Q: Which surface of the target does this binder, a nanobody, cover? The target is Sporulation protein YqfC, from Laceyella, and the sequence may be one domain of it. Residues are numbered sequentially along each chain shown.
Target sequence: MRKWASDFFDLPADVTQELPRVEMLGSSQCLVENIRDVERFEPQQLTLKLTQGRLSIRGQSLNIKTITPGMILIEGQIHSLSYEE
Starting nanobody sequence: DVQLQESGGGSVQAGGSLTLSCTASGLTDDDDLMGWYRQAPGKERELIATIELDGSTWYKDSVQGRFIITRDNTGDNTKSTVTLQMNRLKPEDTAVYYCNTIAEARNPGTWGQGTRVTVSS

Structure prediction before any mutation:
């Protein structure tokens, strides 16, 4: 999946390997790859540090289902996602 | 009800080591992911390390390579002991340290008293 993005959009492979990838299962689960850190974790908001900027995930009853180096699986009621500086 | 008790804090010179311990009871099937948090003076509580029931770990960048989280995987499924070995401590690590399950951290009423760590230059 990450490899096709670089081929499809004519991007260098190392740029696409650093980009966050967000996969949604409806509004109940969100998998984020290529994160650098978890900056904020509250029931209504997760803030994930990225290579550049942040991803803010807002909702209700948010929880971390799994976290490993560079990947996080979030569950709950997800209302919005915002890229932030 | 989940009950959490932290211990092992203290004062240490920079470069030193401390081992924190957390006993948790009243756990349910939703409490598989455990974590350590810390709150420095004037700052918000931050998640610094996690450990899953199967032993898989995650560390915040600021502690990666210096802190080691471990977990007792034996005994009663409603109880757990989680340990944080902190090495090469820096003054920036000065904080009150808390443990929780990740699921219960969403509930303000579940937090323990924490254990204070002071690292002097």
């Amino acid at each position: 999946m990450r490899k096709w993005a670089s081929d499809f959009f004519d991007l260098p492979a190392d740029v696409t390997q650093e980009l966050p990838r967000v996969e949604m299962l409806g509004s109940s689960q969100c998998l984020v790859e290529n994160i650098r850190d978890v900056e904020r974790f509250e029931p209504q908001q997760l803030t994930l540090k990225l290579t550049q900027g942040r991803l803010s995930i807002r909702g209700q009853s948010l929880n971390i289902k799994t976290i490993t180096p560079g990947m996080i699986l979030i569950e709950g009621q997800i209302h919005s996602l915002s890229y932030e500086e | 009800d989940v009950q959490l008790q932290e211990s092992g804090g203290g004062s240490v010179q920079a470069g030193g080591s401390l081992t924190l311990s957390c006993t948790a009871s009243g756990l349910t099937d939703d409490d598989d992911l455990m974590g350590w948090y810390r709150q420095a003076p004037g700052k918000e509580r931050e998640l610094i390390a996690t450990i899953e029931l199967d032993g898989s770990t995650w560390y915040k960048d600021s502690v990666q390579g210096r802190f080691i989280i471990t977990r007792d995987n034996t005994g009663d499924n409603t109880k757990s002991t989680v340990t944080l070995q902190m090495n090469r401590l820096k003054p920036e690590d000065t904080a009150v340290y808390y443990c929780n399950t990740i699921a219960e951290a969403r509930n303000p009423g579940t937090w323990g008293q924490g254990t204070r760590v002071t690292v002097s230059s």

A: It covers two strand segments of the target and the loops beside them. Val38, Phe41, Leu46, Ile64 and Ile67 supply greasy surface, Asp37, Arg40, Glu42 and Lys65 supply charge, and Pro43, Leu62 and Pro69 lie in the loops. Nothing here has been measured in a binding experiment; structures and effects alike are computed.

In the starting model, the binder's Leu33 (CDR1) rests against target Ile64. In CDR2, Thr50 touches Ile67, and Trp58 covers Val38 and Ile67. In CDR3, Ile102 meets Phe41 and Ile64, while Arg106 lies on Pro43 and Asn63 and its side chain hydrogen-bonds to the backbone of Ser61. Framework Lys60 forms a salt bridge with target Asp37. Less comfortably, binder Glu44 sits near target Glu42, and binder Asp61 near target Asp37, like charge facing like.

Q: Start with CDR3. Give a verdict on A103L: tighter, looser, or same binding?

A: Same, by prediction. Ala103 only grazes target Asn63, and the larger Leu103 does no more. The added greasy bulk probably finds no greasy partner beside a polar asparagine. The best design so far keeps Ala103.

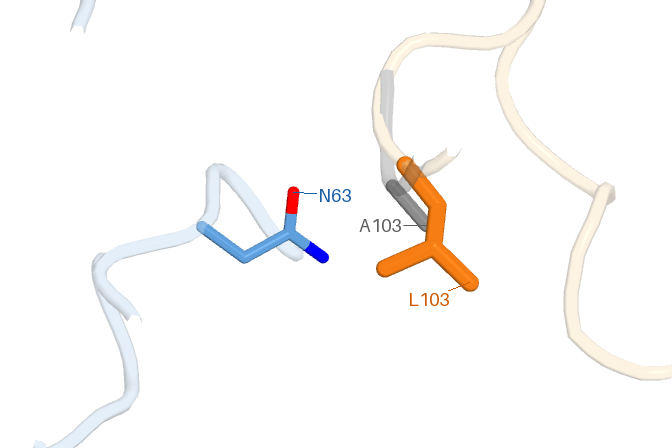
Close-up of A103L, with the old side chain in gray, the new one in orange and target residue Asn63 in blue. Only one of the repeated predictions is pictured each time, with dashes for its possible hydrogen bonds; only those that persist from model to model count as bonds in the text.

Q: Now CDR2. T50Y would impair recognition of the target. True?

A: True, recognition would be badly impaired, according to the model. Thr50 is a small residue resting on target Ile67. With Tyr50, the binder is no longer placed with confidence, so there are no new contacts to read. The likely reason is size: a large aromatic ring may not fit where threonine did. Thr50 stays.

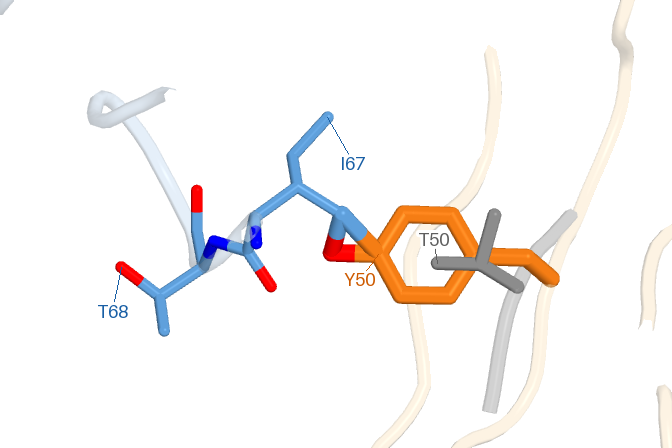
Close-up of T50Y, with target residues Ile67 and Thr68.

Q: Ile102 in CDR3 touches Phe41 and Ile64 of the target. Could you be kind and say whether after I102Y the binder attaches to the target better than before?

A: No, it is predicted to attach less well. Ile102 is a compact, greasy side chain against two greasy target residues. Tyr102 is bulkier and carries a polar hydroxyl, and the model loses its confident placement. Bulk is a plausible cause, though without a reliable pose it can't be confirmed. Ile102 stays.

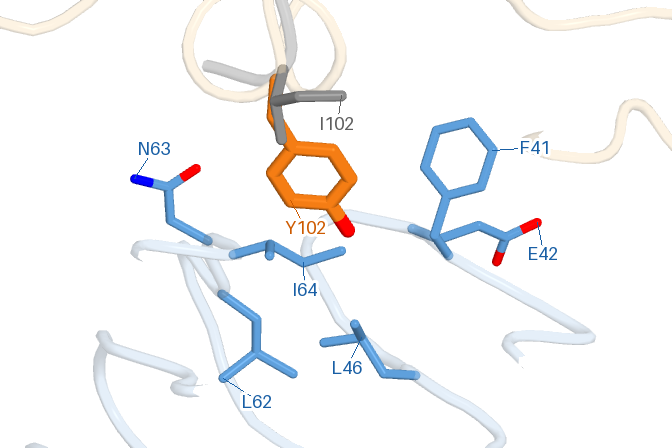
Close-up of I102Y, with target residues Phe41, Glu42, Leu46, Leu62, Asn63 and Ile64.

Q: How would binding to the target shift if the binder took on L33T in CDR1?

A: It would probably weaken a great deal. Leu33 lays a greasy side chain on target Ile64. Thr33 is smaller and more polar, so it likely offers that isoleucine less, and no trustworthy placement remains. The best design so far is still the starting one.

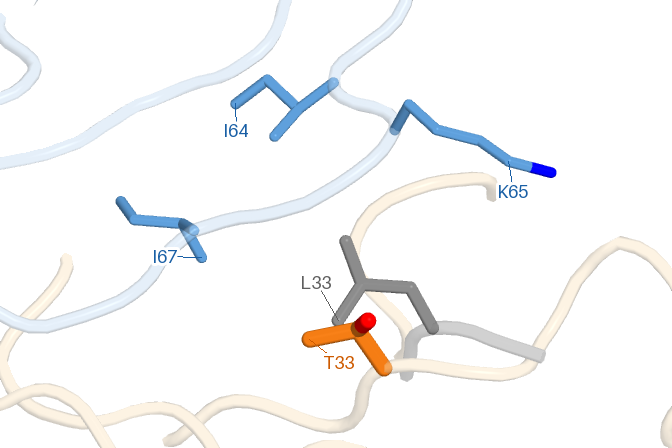
Close-up of L33T, with target residues Ile64, Lys65 and Ile67.

Q: Back to position 102. True or false: I102L makes the binder a weaker binder of the target.

A: False, it becomes a stronger binder in the prediction, by a plain margin. Yet Leu102 touches the same two target residues as Ile102 did, Phe41 and Ile64. The two side chains are equally greasy and differ only in where they branch, so the contacts don't explain the gain. I102L is carried forward, and the best design so far now has Leu102.

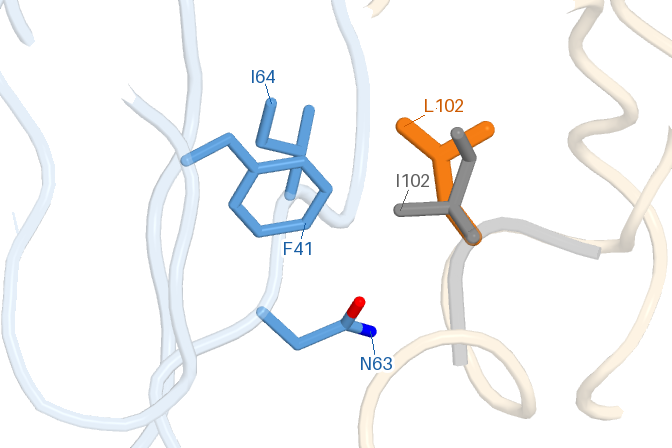
Close-up of I102L, with target residues Phe41, Asn63 and Ile64.

Q: In this new best design, Leu33 touches target Ile64 and Thr66. Give a verdict on L33W: tighter, looser, or same binding?

A: Looser, the model predicts. Trp33 still reaches Thr66 and adds Ile67, but gives up Ile64. Elsewhere, binder Leu102 loses target Phe41, while binder Ala105 gains it. The larger ring system probably disturbs how neighboring loops settle, and the new contacts don't make up for it. Leu33 stays.

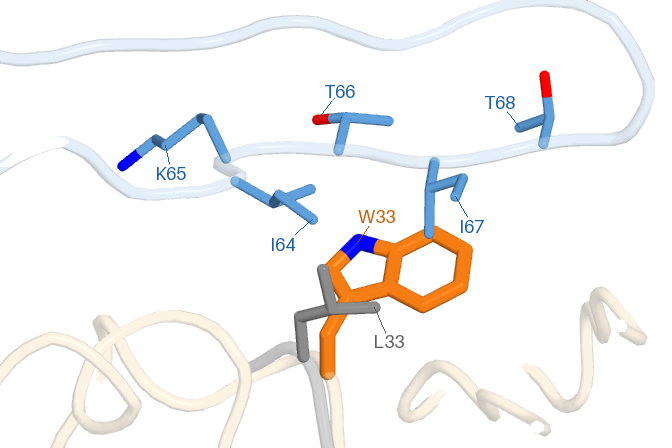
Close-up of L33W, with target residues Ile64, Lys65, Thr66, Ile67 and Thr68.

Q: L102G would impair recognition of the target. True?

A: Not true; recognition is predicted to stay steady. Leu102 covers target Phe41 and Ile64, whereas Gly102, having no side chain, only brushes Asn63 and Ile64. Two contacts appear elsewhere: binder Leu33 reaches Ile67, and binder Ala105 reaches Phe41. These may offset what is lost. With no gain, the best design so far keeps Leu102.

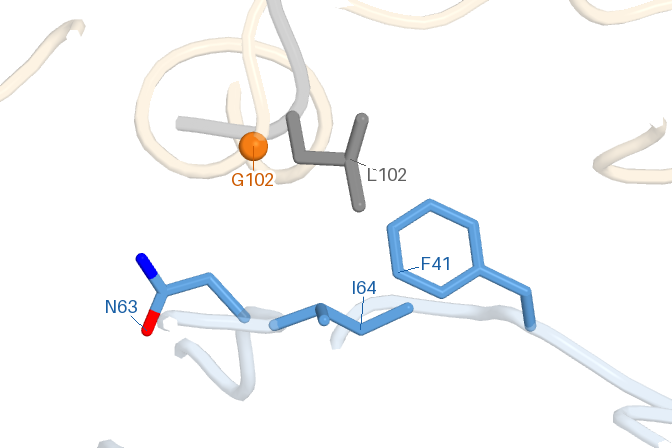
Close-up of L102G, with target residues Phe41, Asn63 and Ile64.

Q: The next variant combines three mutations: D30N and L33V in CDR1, and L102I in CDR3. Could you be kind and say whether after them the binder attaches to the target better than before?

A: No, it attaches far less well in the prediction, and its placement is no longer reliable. Before, Asp30 lay just within reach of target Lys65, Leu33 covered Ile64 and Thr66, and Leu102 covered Phe41 and Ile64. L102I alone would merely restore the starting design, which is placed confidently. So D30N, L33V or their combination probably adds to the damage, but nothing here separates them. All three are dropped.

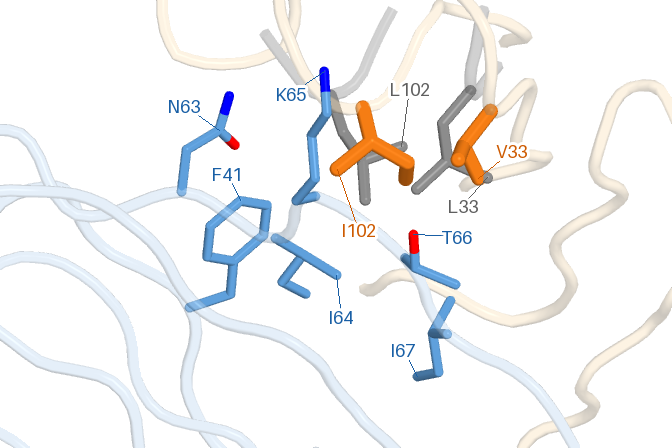
Close-up of L102I and L33V, with target residues Phe41, Asn63, Ile64, Lys65, Thr66 and Ile67.

Q: Trp58, in CDR2, covers Val38, Ile67 and Thr68 of the target. How would binding to the target shift if the binder took on W58F?

A: It would likely weaken severely. Phe58 is still aromatic and greasy, but smaller than tryptophan, and the model can't place the binder confidently. The likely inference is that this spot needs tryptophan's full breadth. Trp58 stays.

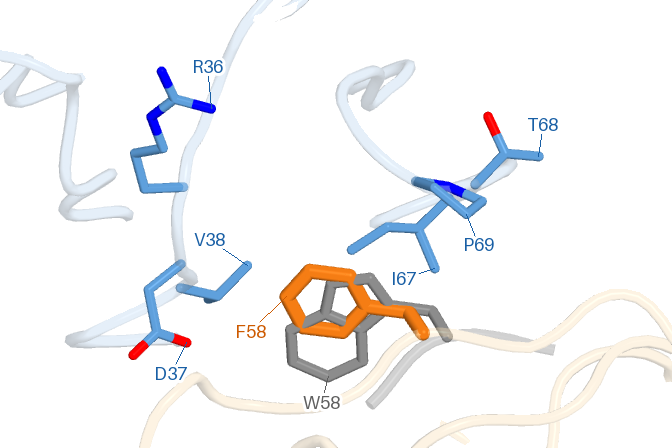
Close-up of W58F, with target residues Arg36, Asp37, Val38, Ile67, Thr68 and Pro69.

Q: Another triple: T57V and W58F in CDR2, with R106G in CDR3. True or false: together they make the binder a weaker binder of the target.

A: True, it becomes much weaker by prediction, again without a dependable pose. Thr57 had little contact, just grazing target Pro69. Arg106 touched Ser61 and Asn63 and held the backbone of Ser61 with a side-chain hydrogen bond, which glycine can't make. W58F alone already gave a large loss, so it may account for much of this one; the shares of T57V and R106G remain unknown. None is kept.

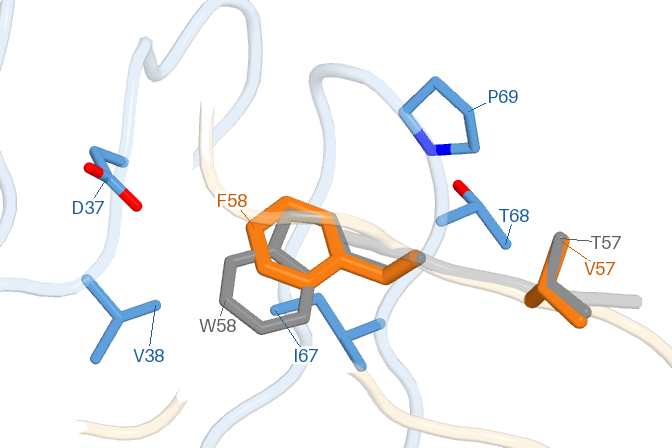
Close-up of W58F and T57V, with target residues Asp37, Val38, Ile67, Thr68 and Pro69.

Q: Give a verdict on W58Y: tighter, looser, or same binding?

A: Looser, in the model's estimate. Here the pose holds. Tyr58 gains side-chain hydrogen bonds to target Asp37 and to the backbone of Val38, and it still rests on Ile67. But it loses tryptophan's broad cover over Val38 and Thr68. The new polar bonds probably don't repay that lost contact. Trp58 stays.

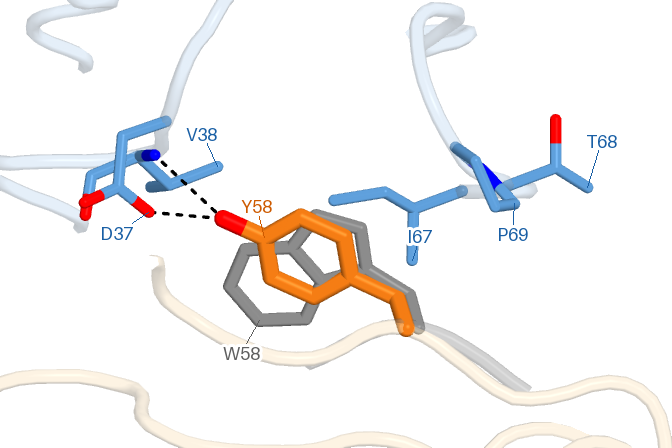
Close-up of W58Y, with target residues Asp37, Val38, Ile67, Thr68 and Pro69.

Q: Arg106 in CDR3 still bonds to the backbone of Ser61. R106F would impair recognition of the target. True?

A: Not true; recognition is predicted to improve plainly. Phe106 gives up the hydrogen bond but spreads over target Phe41, Glu42, Pro43 and Asn63. Nearby, the backbone of Leu102 gains a hydrogen bond to Asn63, and Ala105 now touches Phe41. A greasy aromatic ring likely suits the Phe41 and Pro43 surface better than a charged arginine. R106F is carried forward, joining Leu102.

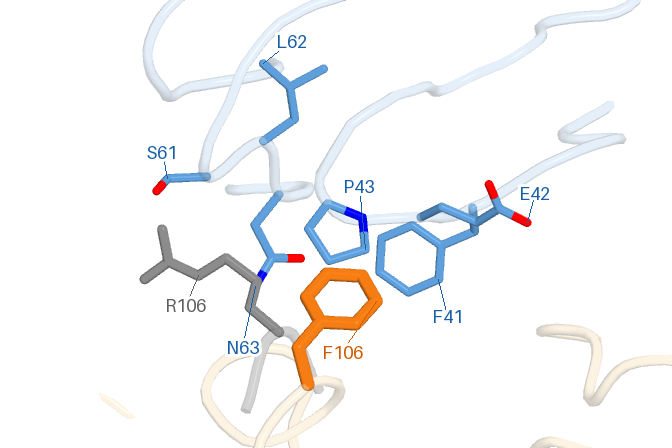
Close-up of R106F, with target residues Phe41, Glu42, Pro43, Ser61, Leu62 and Asn63.

Q: With Phe106 in place, could you be kind and say whether after L102Y the binder attaches to the target better than before?

A: No, it is expected to attach far less well. Leu102 had covered Phe41 and Ile64, with its backbone bonded to Asn63. Tyr102 leaves no confident placement, as tyrosine did here in the starting design. Its bulk again seems the likeliest problem. Leu102 stays.

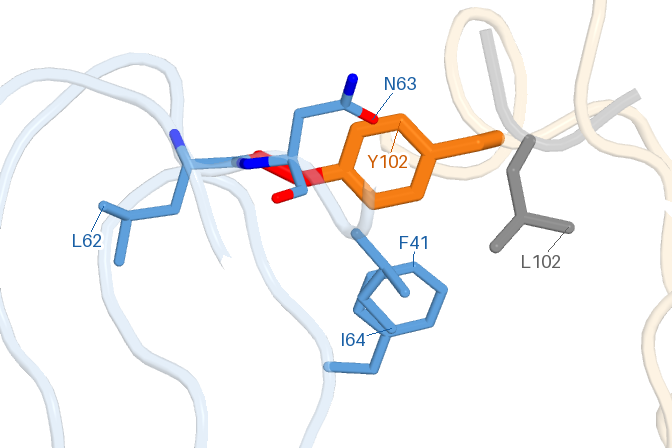
Close-up of L102Y, with target residues Phe41, Leu62, Asn63 and Ile64.

Q: Consider E52Q in CDR2 with L102G and A105M in CDR3. How would binding to the target shift if the binder took on all three?

A: It would probably strengthen greatly. Gln52 settles on target Thr66, which Glu52 only grazed. Met105 covers Phe41 and Ile64, where Ala105 reached Phe41 alone. Gly102 loses its side-chain contacts but pairs backbone to backbone with Ile64. Around them, binder Glu44 moves from Glu42 to Arg40, an opposite charge. Met105 may take over the greasy contact that Leu102 gave up, but no variant isolates the three, so none earns the credit alone. All are carried forward.

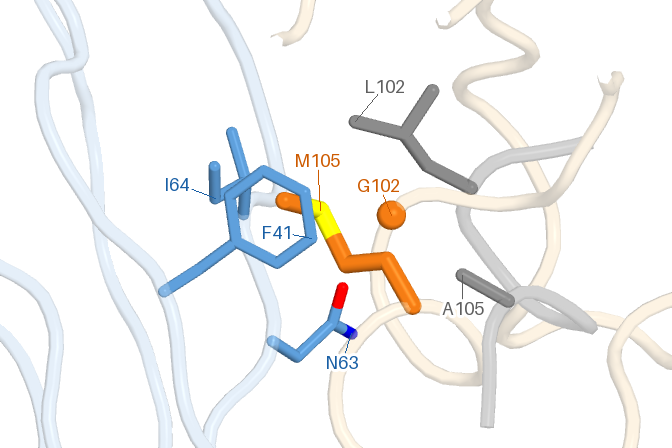
Close-up of L102G and A105M, with target residues Phe41, Asn63 and Ile64.

Q: Phe106 now touches Phe41, Leu46, Leu62, Asn63 and Ile64 of the target. True or false: F106W makes the binder a weaker binder of the target.

A: True, it becomes much weaker, the model predicts. Trp106 keeps none of those five contacts and rests only on Pro43. Binder Gln52 also loses Thr66, and binder Glu44 returns to the like-charged Glu42. Tryptophan is probably too large for the place phenylalanine fills. Phe106 stays.

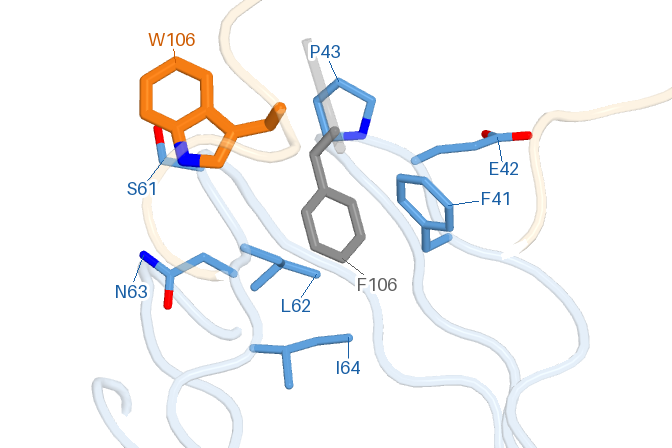
Close-up of F106W, with target residues Phe41, Glu42, Pro43, Ser61, Leu62, Asn63 and Ile64.

Q: Now D30S in CDR1 with G102Q and F106W in CDR3. Give a verdict on the three together: tighter, looser, or same binding?

A: Much looser, by prediction. Ser30 has no steady contact with the target. Gln102 rests on Ile64 and its backbone bonds to Asn63, replacing glycine's backbone pairing with Ile64. Trp106 touches Phe41, Glu42 and Pro43 but loses Leu46, Asn63 and Ile64. F106W alone was already very harmful, so it may dominate; D30S and G102Q can't be judged separately. The best design so far is unchanged.

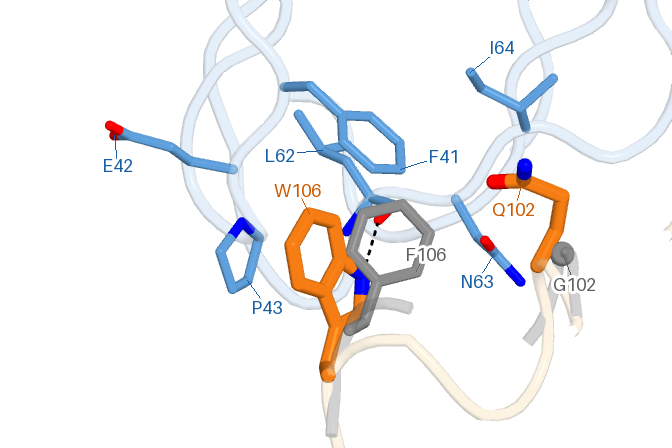
Close-up of F106W and G102Q, with the old binder laid onto the new pose and target residues Phe41, Glu42, Pro43, Leu62, Asn63 and Ile64.

Q: D29F, in CDR1, would impair recognition of the target. True?

A: Not true; predicted recognition stays steady. Asp29 only skims target Lys65, and so does Phe29. Binder Leu33 loses its touch on Thr66, at no clear cost. The position is probably too marginal for even a change from charged to greasy to matter. Asp29 stays.

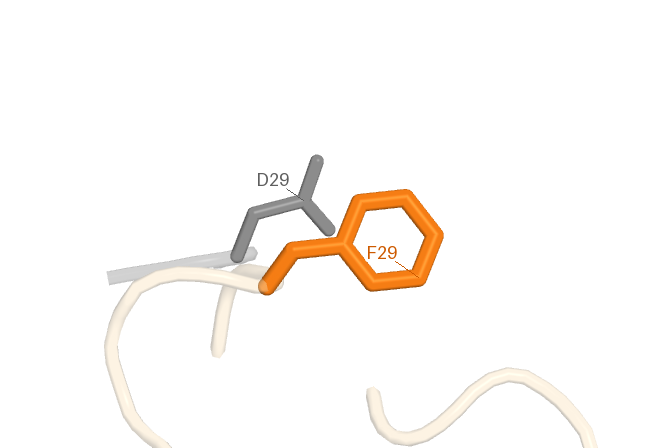
Close-up of D29F, where no target residue is close enough to be drawn.

Q: Could you be kind and say whether after G102Y the binder attaches to the target better than before?

A: No, the model has it attaching far less well. Gly102 pairs with target Ile64 through its backbone alone. Tyr102 puts a large ring there, and confident placement is lost. Crowding is the likely reason, in keeping with the two earlier tyrosines at this position. Gly102 stays.

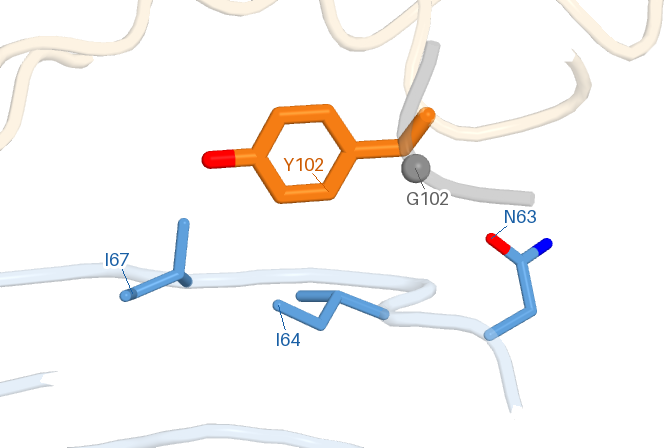
Close-up of G102Y, with target residues Asn63, Ile64 and Ile67.

Q: Which design is best overall, then?

A: The one carrying E52Q, I102G, A105M and R106F relative to the start, predicted to bind far better than the starting nanobody.
Final nanobody sequence: DVQLQESGGGSVQAGGSLTLSCTASGLTDDDDLMGWYRQAPGKERELIATIQLDGSTWYKDSVQGRFIITRDNTGDNTKSTVTLQMNRLKPEDTAVYYCNTGAEMFNPGTWGQGTRVTVSS

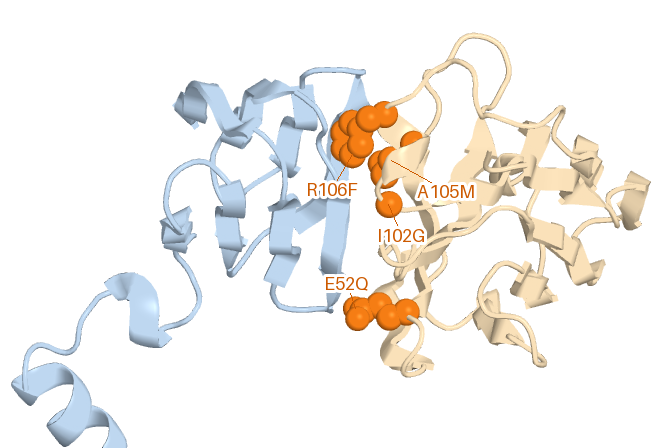
The whole final complex, with the target in pale blue, the binder in pale orange and the side chains that differ from the start as orange spheres.

Q: What does this target want from a binder?

A: The predictions favor a greasy, closely fitted surface over the target's Phe41, Ile64 and Ile67, with charges matched at its edge.

At position 33, keep leucine: threonine and tryptophan both lose, as does a combination containing valine. At 50, keep a small residue such as threonine, since tyrosine fails. At 58, keep tryptophan, because neither phenylalanine nor tyrosine replaces it, even when tyrosine adds hydrogen bonds.

At 106, phenylalanine is favored. It improves on arginine, while tryptophan is much worse. At 102, stay small or compact: leucine improves on isoleucine, glycine matches leucine in one background, and tyrosine fails every time. Met105 and Gln52 look useful, but they arrived together with Gly102, so their separate worth is unproven.

Lys60 opposite target Asp37, and Glu44 opposite target Arg40, show sensible charge pairing, though neither was varied. Positions 29 and 103 tolerated the single changes tried, so they look like poor places to seek affinity. Above all, avoid oversized rings at 50, 102 and 106, and don't trade broad greasy contact for a hydrogen bond without checking the balance.